Scientist: Our target is the pentapeptide repeat-containing protein from Paenibacillaceae, and the binder is an antibody Fv, numbered sequentially along each chain (HC and LC).

Target sequence: MIKVSFMDATLKNVKFINCDLTWASFRNASLQNVDFTSADLSNADFTNAKIKNVDYTRVIYNDKTKWPEGSQRST

Starting binder: VH: EVQLVESGGGLVQPGGSLRLSCAASGFTIYDYEIHWVRQAPGKGLEWVGWIYPLLGRTDYADSVKGRFTISADTSKNTAYLQMNSLRAEDTAVYYCARIRTYDAYWGQGTLVTVSS VL: DIQMTQSPSSLSASVGDRVTITCRASQDVSFFLAWYQQKPGKAPKLLIYSADDLASGVPSRFSGSGSGTDFTLTISSLQPEDFATYYCQQNAFSPYTFGQGTKVEIK

Co-folded model of the target and the binder:
Amino acid sequence: MIKVSFMDATLKNVKFINCDLTWASFRNASLQNVDFTSADLSNADFTNAKIKNVDYTRVIYNDKTKWPEGSQRST
Amino acid sequence: EVQLVESGGGLVQPGGSLRLSCAASGFTIYDYEIHWVRQAPGKGLEWVGWIYPLLGRTDYADSVKGRFTISADTSKNTAYLQMNSLRAEDTAVYYCARIRTYDAYWGQGTLVTVSS
Amino acid sequence: DIQMTQSPSSLSASVGDRVTITCRASQDVSFFLAWYQQKPGKAPKLLIYSADDLASGVPSRFSGSGSGTDFTLTISSLQPEDFATYYCQQNAFSPYTFGQGTKVEIK
């Protein structure tokens, strides 16, 4: 599986429905109106990502997934 | 304007069947997850099931599995809840809702009464 | 299935009081926790999503906190229109179970 990098990217109105995003990097990305419904975010990295209207419905994740600022919310 | 309107509720005998409709406007039902949630009189909310038409997926609460089926007709922009083998404990107001992480839109509900 | 247990089941408070409602999941749901408000005869209204994010149009006196298994809804200064029943719902794993509800009554 290729590890996709969206580091520092601006993503607007993007659909990742049912996508394999395992190990994907969204570090420092700007995400607006992004749909991750049913995507696999295991080991994905959203460190310092800025989000607005992001849909995480039924995402697959694990304890290595790094969420945007505020995600993992005090874990 | 996003709207959902439930219909088809009424009185039905135990063991009977009833089909509820959830007519959507202001969005295309194909692209969204539609949930059914019920509330027995004077009781709390109970999630019933969902359909995601784009992926052709559904899931159900254990209390209704094998008796209830959720479907969608995208040409009519409408979701359905087919309820079979109805029991007294299925008596409730049934809501349909478009639910995402950051927003939710609910219909007004339709009452189903299962009684002899 | 994940059980969601709310505390308290009901409470009485005066206008201006700080109100705190808790919700505990039987297993880790990360931040995938929503809070709903429901008034009699009405459909539920989303207040908080992702544990601590305020839904559009919701007054800033509402806030949420927590992650994993323990979550809190806070109303910083109770208003007459806040007397309602509040539900938590986990949306990490289907079936998306609700808590049993907390009825908030105005003294």

Every verdict on binding here is derived from scoring modelled structures, so neither the structures nor the outcomes are measured. The first design combines HC L55→I in CDR-H2 with LC F31→Y in CDR-L1 and LC D53→I in CDR-L2. What do the old residues touch, and how does it fare?

Colleague: HC L55 packs on the target's I17 and N18. LC F31 lies against its Y56, W67, S71 and R73, and LC D53 forms a salt bridge with R73. Together the substitutions are predicted to be very harmful, so the starting design remains the best design so far. The model gives no dependable placement for the new side chains. Losing D53's negative charge beside R73 may contribute, but the three effects can't be separated.

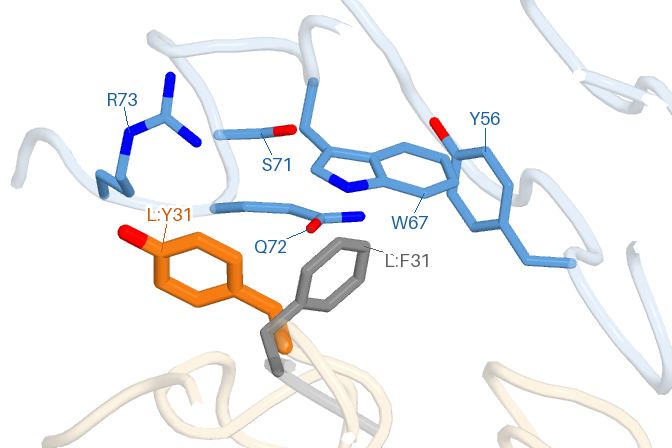
LC F31→Y is shown with the old side chain in gray, the new one in orange and the target's Y56, W67, S71, Q72 and R73 in blue. The close-ups each come from a single predicted structure, whose polar contacts are dashed; the description keeps to bonds found in a majority of the models.

Scientist: What about HC W50→S alone, in CDR-H2?

Colleague: W50 packs on the target's R58. The substitution is predicted to be helpful, and it is carried forward. S50 hydrogen-bonds to R58, while HC R57 now packs on R58 despite their like charges, giving up its hydrogen bond to N18. HC E33 also gains packing on T57. A small polar residue probably leaves more room around R58 than the bulky W did.

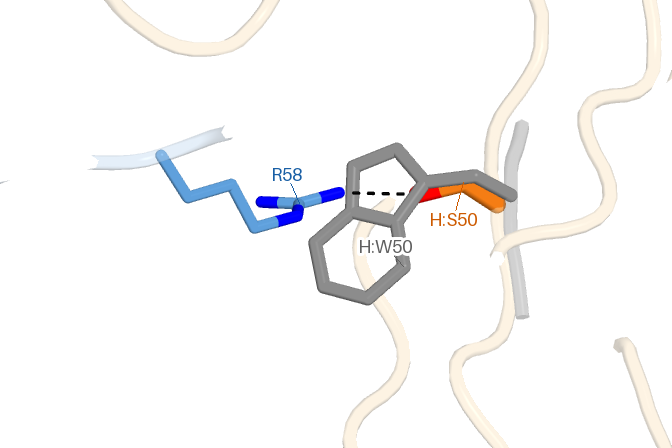
HC W50→S is shown beside the target's R58.

Scientist: Next, HC L55→F, HC Y102→N in CDR-H3 and LC S50→L in CDR-L2, all in one design.

Colleague: L55 packs on the target's I17 and N18, Y102 covers its N53, V54 and D55, and LC S50 has no lasting contact. This design is predicted to bind far worse, and the best design so far stays unchanged. None of the new side chains is placed reliably, so the contacts can't say which substitution does the damage. Swapping Y102's ring for a short polar chain is one plausible cause.

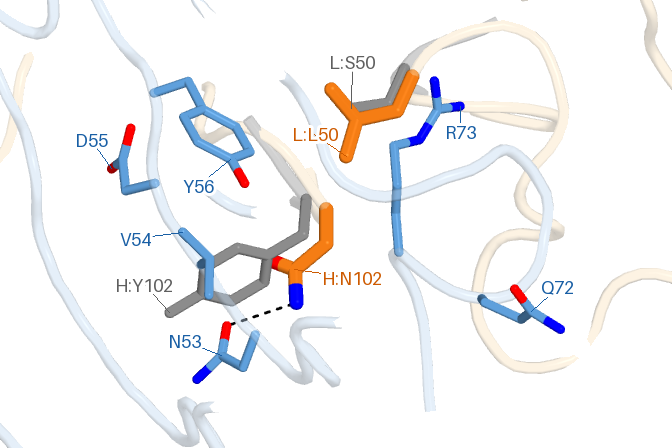
HC Y102→N and LC S50→L are shown with the target's N53, V54, D55, Y56, Q72 and R73.

Scientist: Then HC Y102→Q by itself?

Colleague: The old ring makes the same contacts with N53, V54 and D55. Predicted affinity is much lower, and the substitution is dropped. Q102 has no trustworthy position in the model. Because nothing else changes, the loss belongs to this position, and the likely reason is that Q is polar but has no aromatic ring to pack on that stretch.

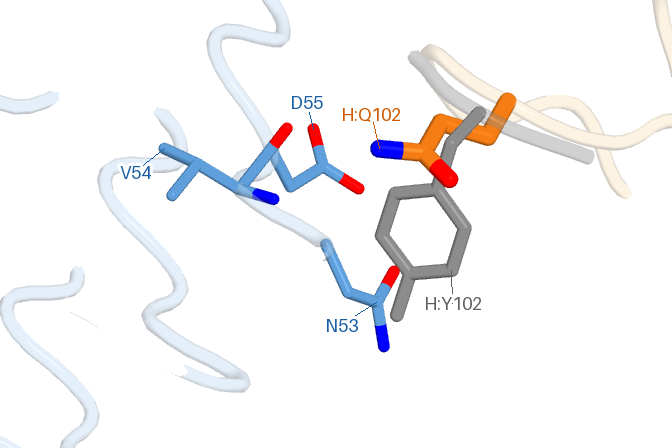
HC Y102→Q is shown with the target's N53, V54 and D55.

Scientist: Now HC Y52→N and HC L55→A, both in CDR-H2, with LC D52→Y in CDR-L2.

Colleague: HC Y52 packs on the target's T37, L55 on I17 and N18, and LC D52 only grazes R73. The combination is expected to hurt, so it isn't kept. LC Y52 does gain packing on G70 and R73, plus a hydrogen bond to R73's backbone. On the heavy chain, though, N52 and A55 keep only marginal contacts with T37 and N18, and E33 loses T57. The smaller heavy-chain side chains probably cost more packing than the new Y supplies.

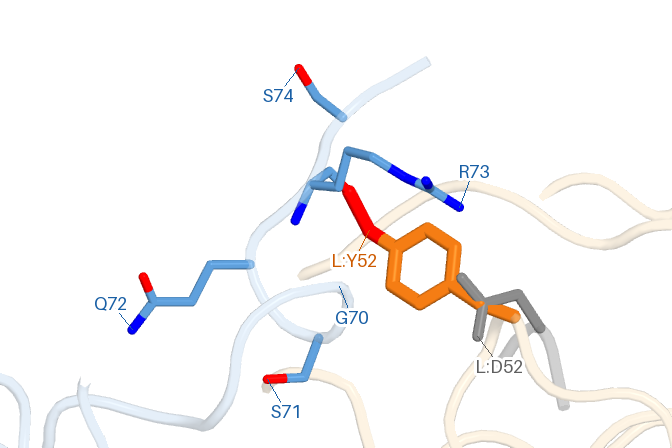
LC D52→Y is shown with the target's G70, S71, Q72, R73 and S74.

Scientist: How about HC Y102→H with LC D28→G in CDR-L1 and LC A92→V in CDR-L3?

Colleague: Y102 packs on N53, V54 and D55, while LC D28 and A92 are at the edge of the target's Y61. The design is predicted to be very harmful, leaving the best design so far in place. H102 still packs on N53 but loses V54 and D55, and E33 loses T57. V92 gains packing on Y61, and G28 stays marginal. The smaller ring at 102 may cover too little, though this group doesn't prove it.

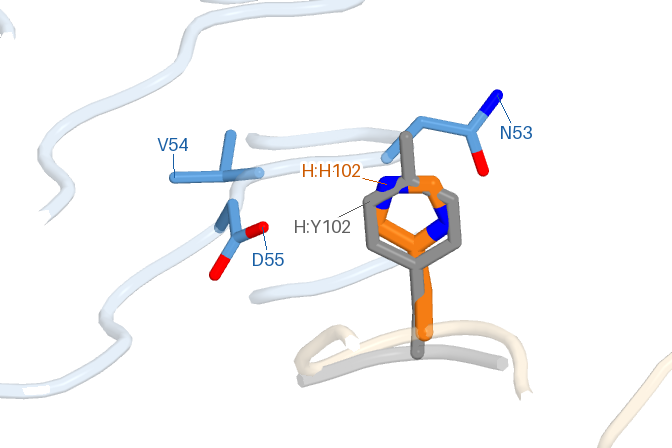
HC Y102→H is shown with the target's N53, V54 and D55.

Scientist: And HC L55→I, HC Y102→E and LC A51→G, the last in CDR-L2?

Colleague: L55 touches I17 and N18, Y102 touches N53, V54 and D55, and LC A51 has no steady contact. Predicted affinity is far lower, and none of the three is retained. The model can't place the new residues with confidence. A negative E near the target's D55 would be expected to repel it, but the design doesn't isolate that effect.

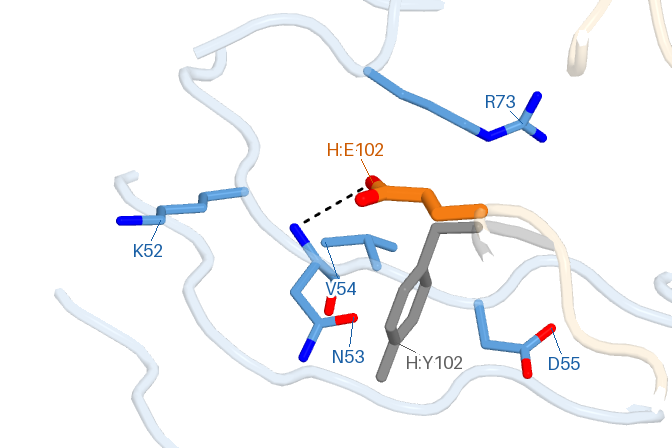
HC Y102→E is shown with the target's K52, N53, V54, D55 and R73.

Scientist: What if HC L54→F in CDR-H2 joins HC T101→S in CDR-H3 and LC S94→T in CDR-L3?

Colleague: L54 brushes I17 and LC S94 brushes R58. T101 does more: it packs on D55, hydrogen-bonds to it through both backbone and side chain, and hydrogen-bonds to Y56's backbone. The trio is predicted to bind far worse and is set aside. F54 gains packing on I17, and S101 keeps the hydrogen bonds but not the packing on D55, perhaps because S lacks T's methyl group. E33 also loses T57. These modest shifts don't fully explain so large a drop.

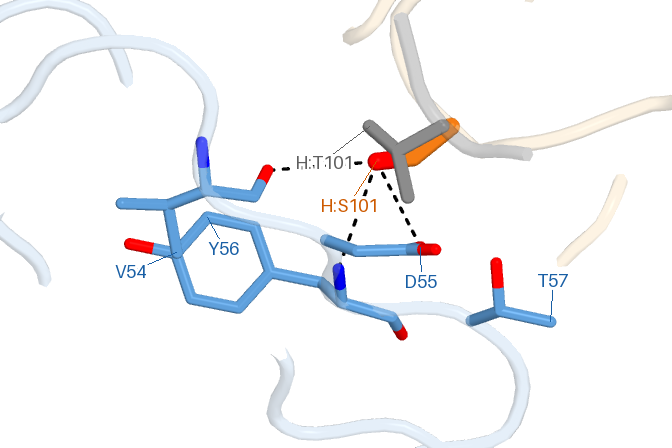
HC T101→S is shown with the target's V54, D55, Y56 and T57.

Scientist: Consider LC S30→N alone, in CDR-L1.

Colleague: S30 packs on the target's Y61. The substitution is predicted to be harmless, with no real change, so the best design so far stands. N30 still packs on Y61, although E33's packing on T57 and LC F93's on Y61 disappear. One small polar residue replacing another plausibly changes little.

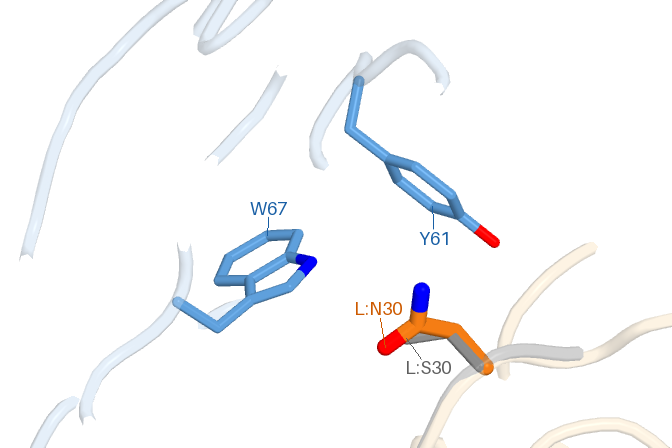
LC S30→N is shown with the target's Y61 and W67.

Scientist: And LC D52→H, again on its own?

Colleague: D52 sits at the fringe of R73. Here the substitution is expected to help, and it joins the best design so far. H52 packs on R73, so its ring probably offers a better surface than the short acid did, even without D's negative charge.

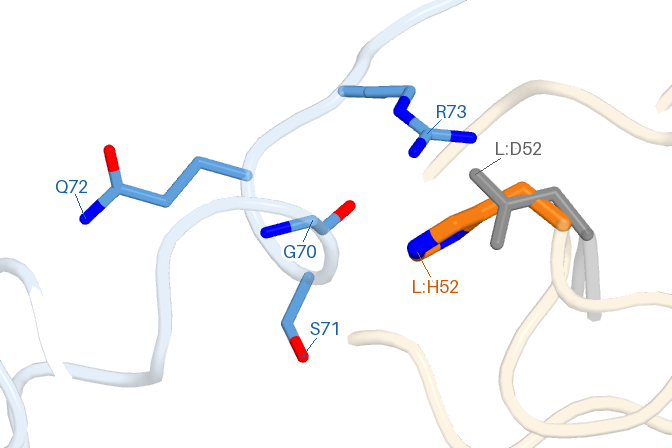
LC D52→H is shown with the target's G70, S71, Q72 and R73.

Scientist: Let's take HC I99→N and HC Y102→F in CDR-H3, with LC Y96→M in CDR-L3.

Colleague: I99 is marginal to T57, Y102 packs on N53, V54 and D55, and LC Y96 packs on R58 and hydrogen-bonds to it. This design is predicted to be very harmful, and nothing is carried over. F102 keeps all of Y102's packing and N99 remains marginal, but M96 loses R58 entirely, and LC F93 loses Y61. The loss of Y96's contacts is the clearest suspect, not a proven cause.

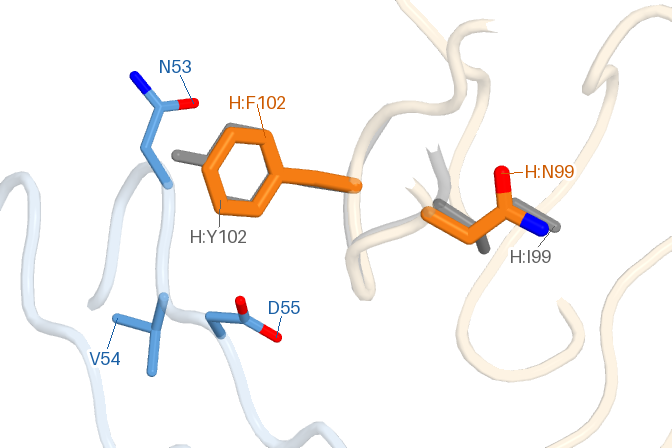
HC Y102→F and HC I99→N are shown with the target's N53, V54 and D55.

Scientist: Would LC S30→M behave like the N did?

Colleague: S30 now packs on Y61 and hydrogen-bonds to W67. Predicted affinity is lower with M, so S30 stays. M30 packs on both Y61 and W67 but can't replace the hydrogen bond, and LC F32 and F93 lose packing on V59 and Y61. A longer, nonpolar side chain seems to suit this spot less well than a small polar one.

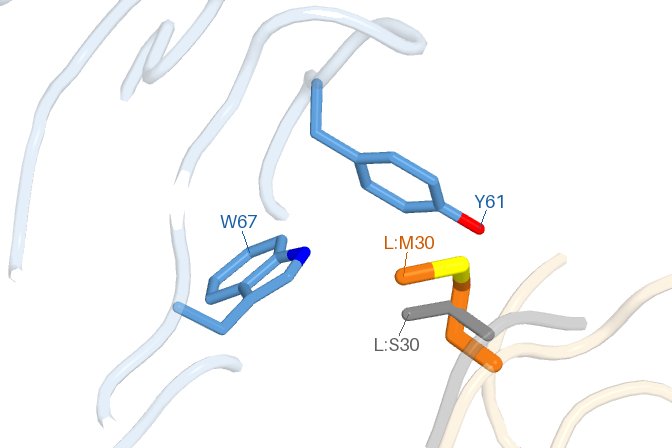
LC S30→M is shown with the target's Y61 and W67.

Scientist: Then LC S30→N returns, together with LC N91→R and LC P95→S in CDR-L3.

Colleague: S30 has the contacts just described, while N91 and P95 have no steady ones. As a group, they are predicted to be helpful, and all three are carried forward. N30 keeps Y61 but not the W67 hydrogen bond, and R91 and S95 still make no steady contact. The backbones of LC F93 and S94 gain hydrogen bonds to R58, while HC R57 loses one to S38 and LC F31 and F32 lose packing on Y56. The new R58 bonds may explain the gain, but no single substitution earns the credit.

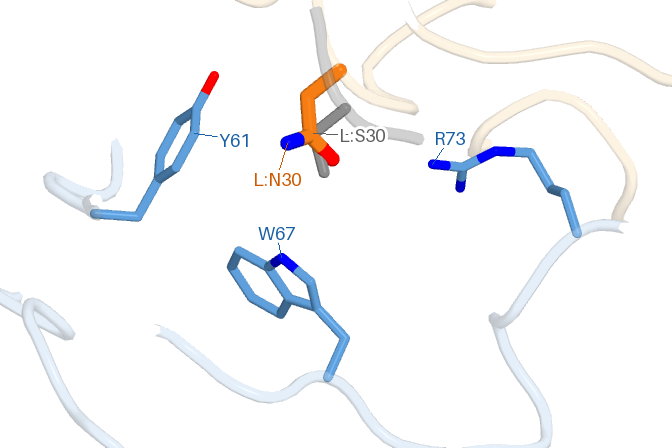
LC S30→N is shown with the target's Y61, W67 and R73.

Scientist: What about HC E33→W in CDR-H1, HC S50→Q and LC H52→Y?

Colleague: E33 packs on T57 and R58 and forms a salt bridge with R58. S50 hydrogen-bonds to R58, and H52 packs on R73. The combination is predicted to bind far worse, so the best design so far is untouched. W33 packs on T37, T57 and R58 but cannot form the salt bridge, Q50 is only marginal to R58, and Y52 loses the target. HC D31 gains a salt bridge with K15, apparently too little to compensate for the lost charge pairing at R58.

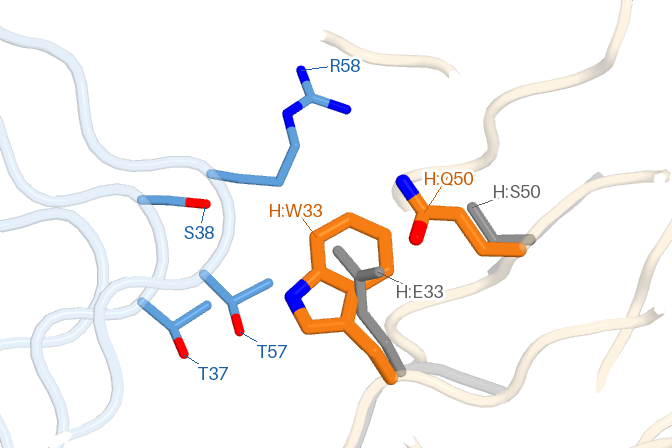
HC E33→W and HC S50→Q are shown with the target's T37, S38, T57 and R58.

Scientist: And LC Y96→S alone?

Colleague: Y96 packs on R58. The substitution is expected to hurt and is rejected. S96 hardly reaches R58, although LC F32 regains Y56. The small side chain probably lacks the surface to cover the arginine.

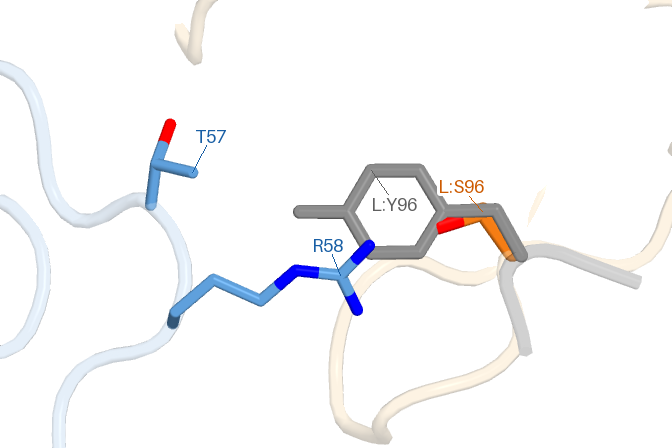
LC Y96→S is shown with the target's T57 and R58.

Scientist: Try HC Y52→S, HC T101→Y and LC A51→T.

Colleague: Y52 packs on I17 and T37. T101 packs on D55, hydrogen-bonds to it twice, and hydrogen-bonds to the backbones of Y56 and T57. LC A51 has no steady contact. The design is predicted to be very harmful, and it goes no further. S52 loses the target, while Y101 packs on D55, Y56 and T57 but gives up the D55 hydrogen bonds. E33 and R100 lose packing too. Extra bulk at 101 seems a poor exchange for that bonding, but the shares can't be divided.

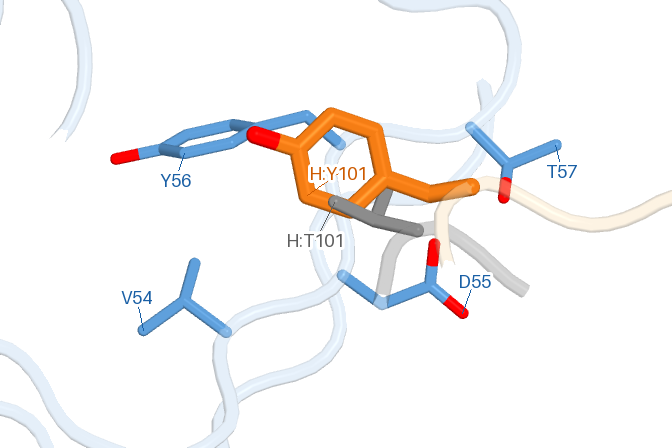
HC T101→Y is shown with the target's V54, D55, Y56 and T57.

Scientist: HC Y102→S, alone this time?

Colleague: Y102 still packs on N53, V54 and D55. The substitution is predicted to bind worse, so Y102 remains. S102 only skims N53, and E33, Y52 and L54 lose contacts with T57 and I17. HC R100 gains salt bridges with D35 and D55, but these apparently don't make up for the missing ring.

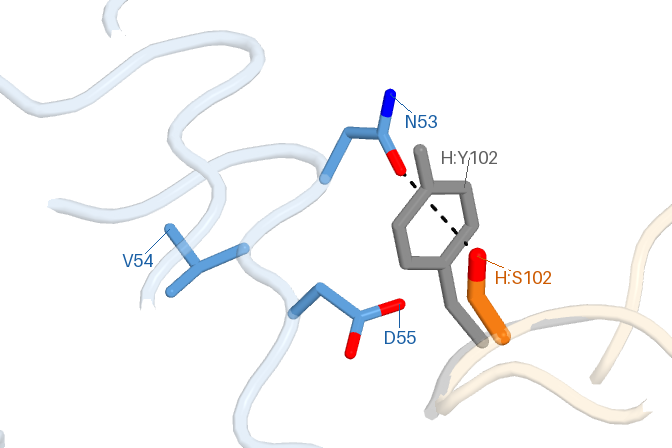
HC Y102→S is shown with the target's N53, V54 and D55.

Scientist: Next, HC A104→S in CDR-H3, LC S50→N and LC A92→V.

Colleague: A104 and S50 have no steady contacts, and A92 is marginal to Y61. Predicted affinity is higher, and all three are kept. S104 still makes no steady contact, N50 only nears Y56, and V92 stays marginal. Elsewhere, LC N30 gains a hydrogen bond to Q72, and F31 and F32 pack on Y56, though F32 loses V59. Better light-chain packing may help, but the contacts don't show which substitution matters.

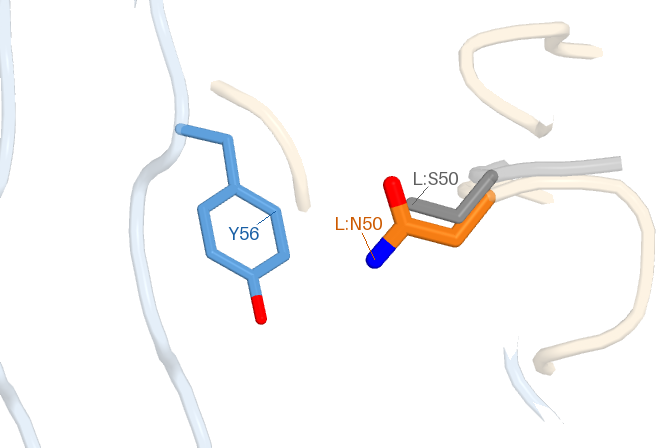
LC S50→N is shown with the target's Y56.

Scientist: Where does that leave the sequence, and what does this target want from a binder?

Colleague: That last design is the overall best, predicted to bind far better than the start.

Final binder: VH: EVQLVESGGGLVQPGGSLRLSCAASGFTIYDYEIHWVRQAPGKGLEWVGSIYPLLGRTDYADSVKGRFTISADTSKNTAYLQMNSLRAEDTAVYYCARIRTYDSYWGQGTLVTVSS VL: DIQMTQSPSSLSASVGDRVTITCRASQDVNFFLAWYQQKPGKAPKLLIYNAHDLASGVPSRFSGSGSGTDFTLTISSLQPEDFATYYCQQRVFSSYTFGQGTKVEIK

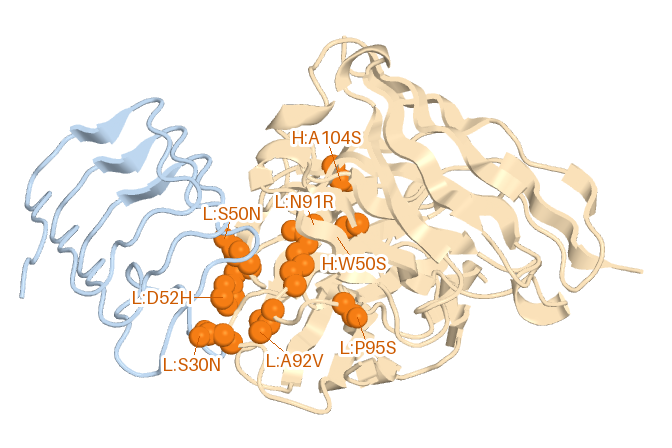
The whole final complex is shown with the target in pale blue, the binder in pale orange and the side chains that differ from the start as orange spheres.

Colleague: The predictions favor surrounding the target's R58 with compatible chemistry. That means an acid at HC 33, a small polar residue at HC 50 and an aromatic at LC 96. S at LC 96 is predicted to hurt on its own, whereas the case against W at HC 33 comes only from a group.

Along N53 to D55, keep Y at HC 102. Q and S each lower predicted affinity alone, and N, H and E appear only in harmful groups. F keeps the packing but is never tested alone. Beside it, T at HC 101 combines packing with hydrogen bonds to D55; S and Y there fare badly only in company. At I17, N18 and T37, HC Y52 and L55 supply packing, and smaller replacements look risky, though again only in groups.

On the light chain, F31 and F32 pack against Y56 and W67, with F32 also reaching Y61. LC 30 favors small and polar over M, and H at LC 52 suits R73 better than D. Avoid trading away the ring at HC 102 or the R58 contacts for bulk elsewhere.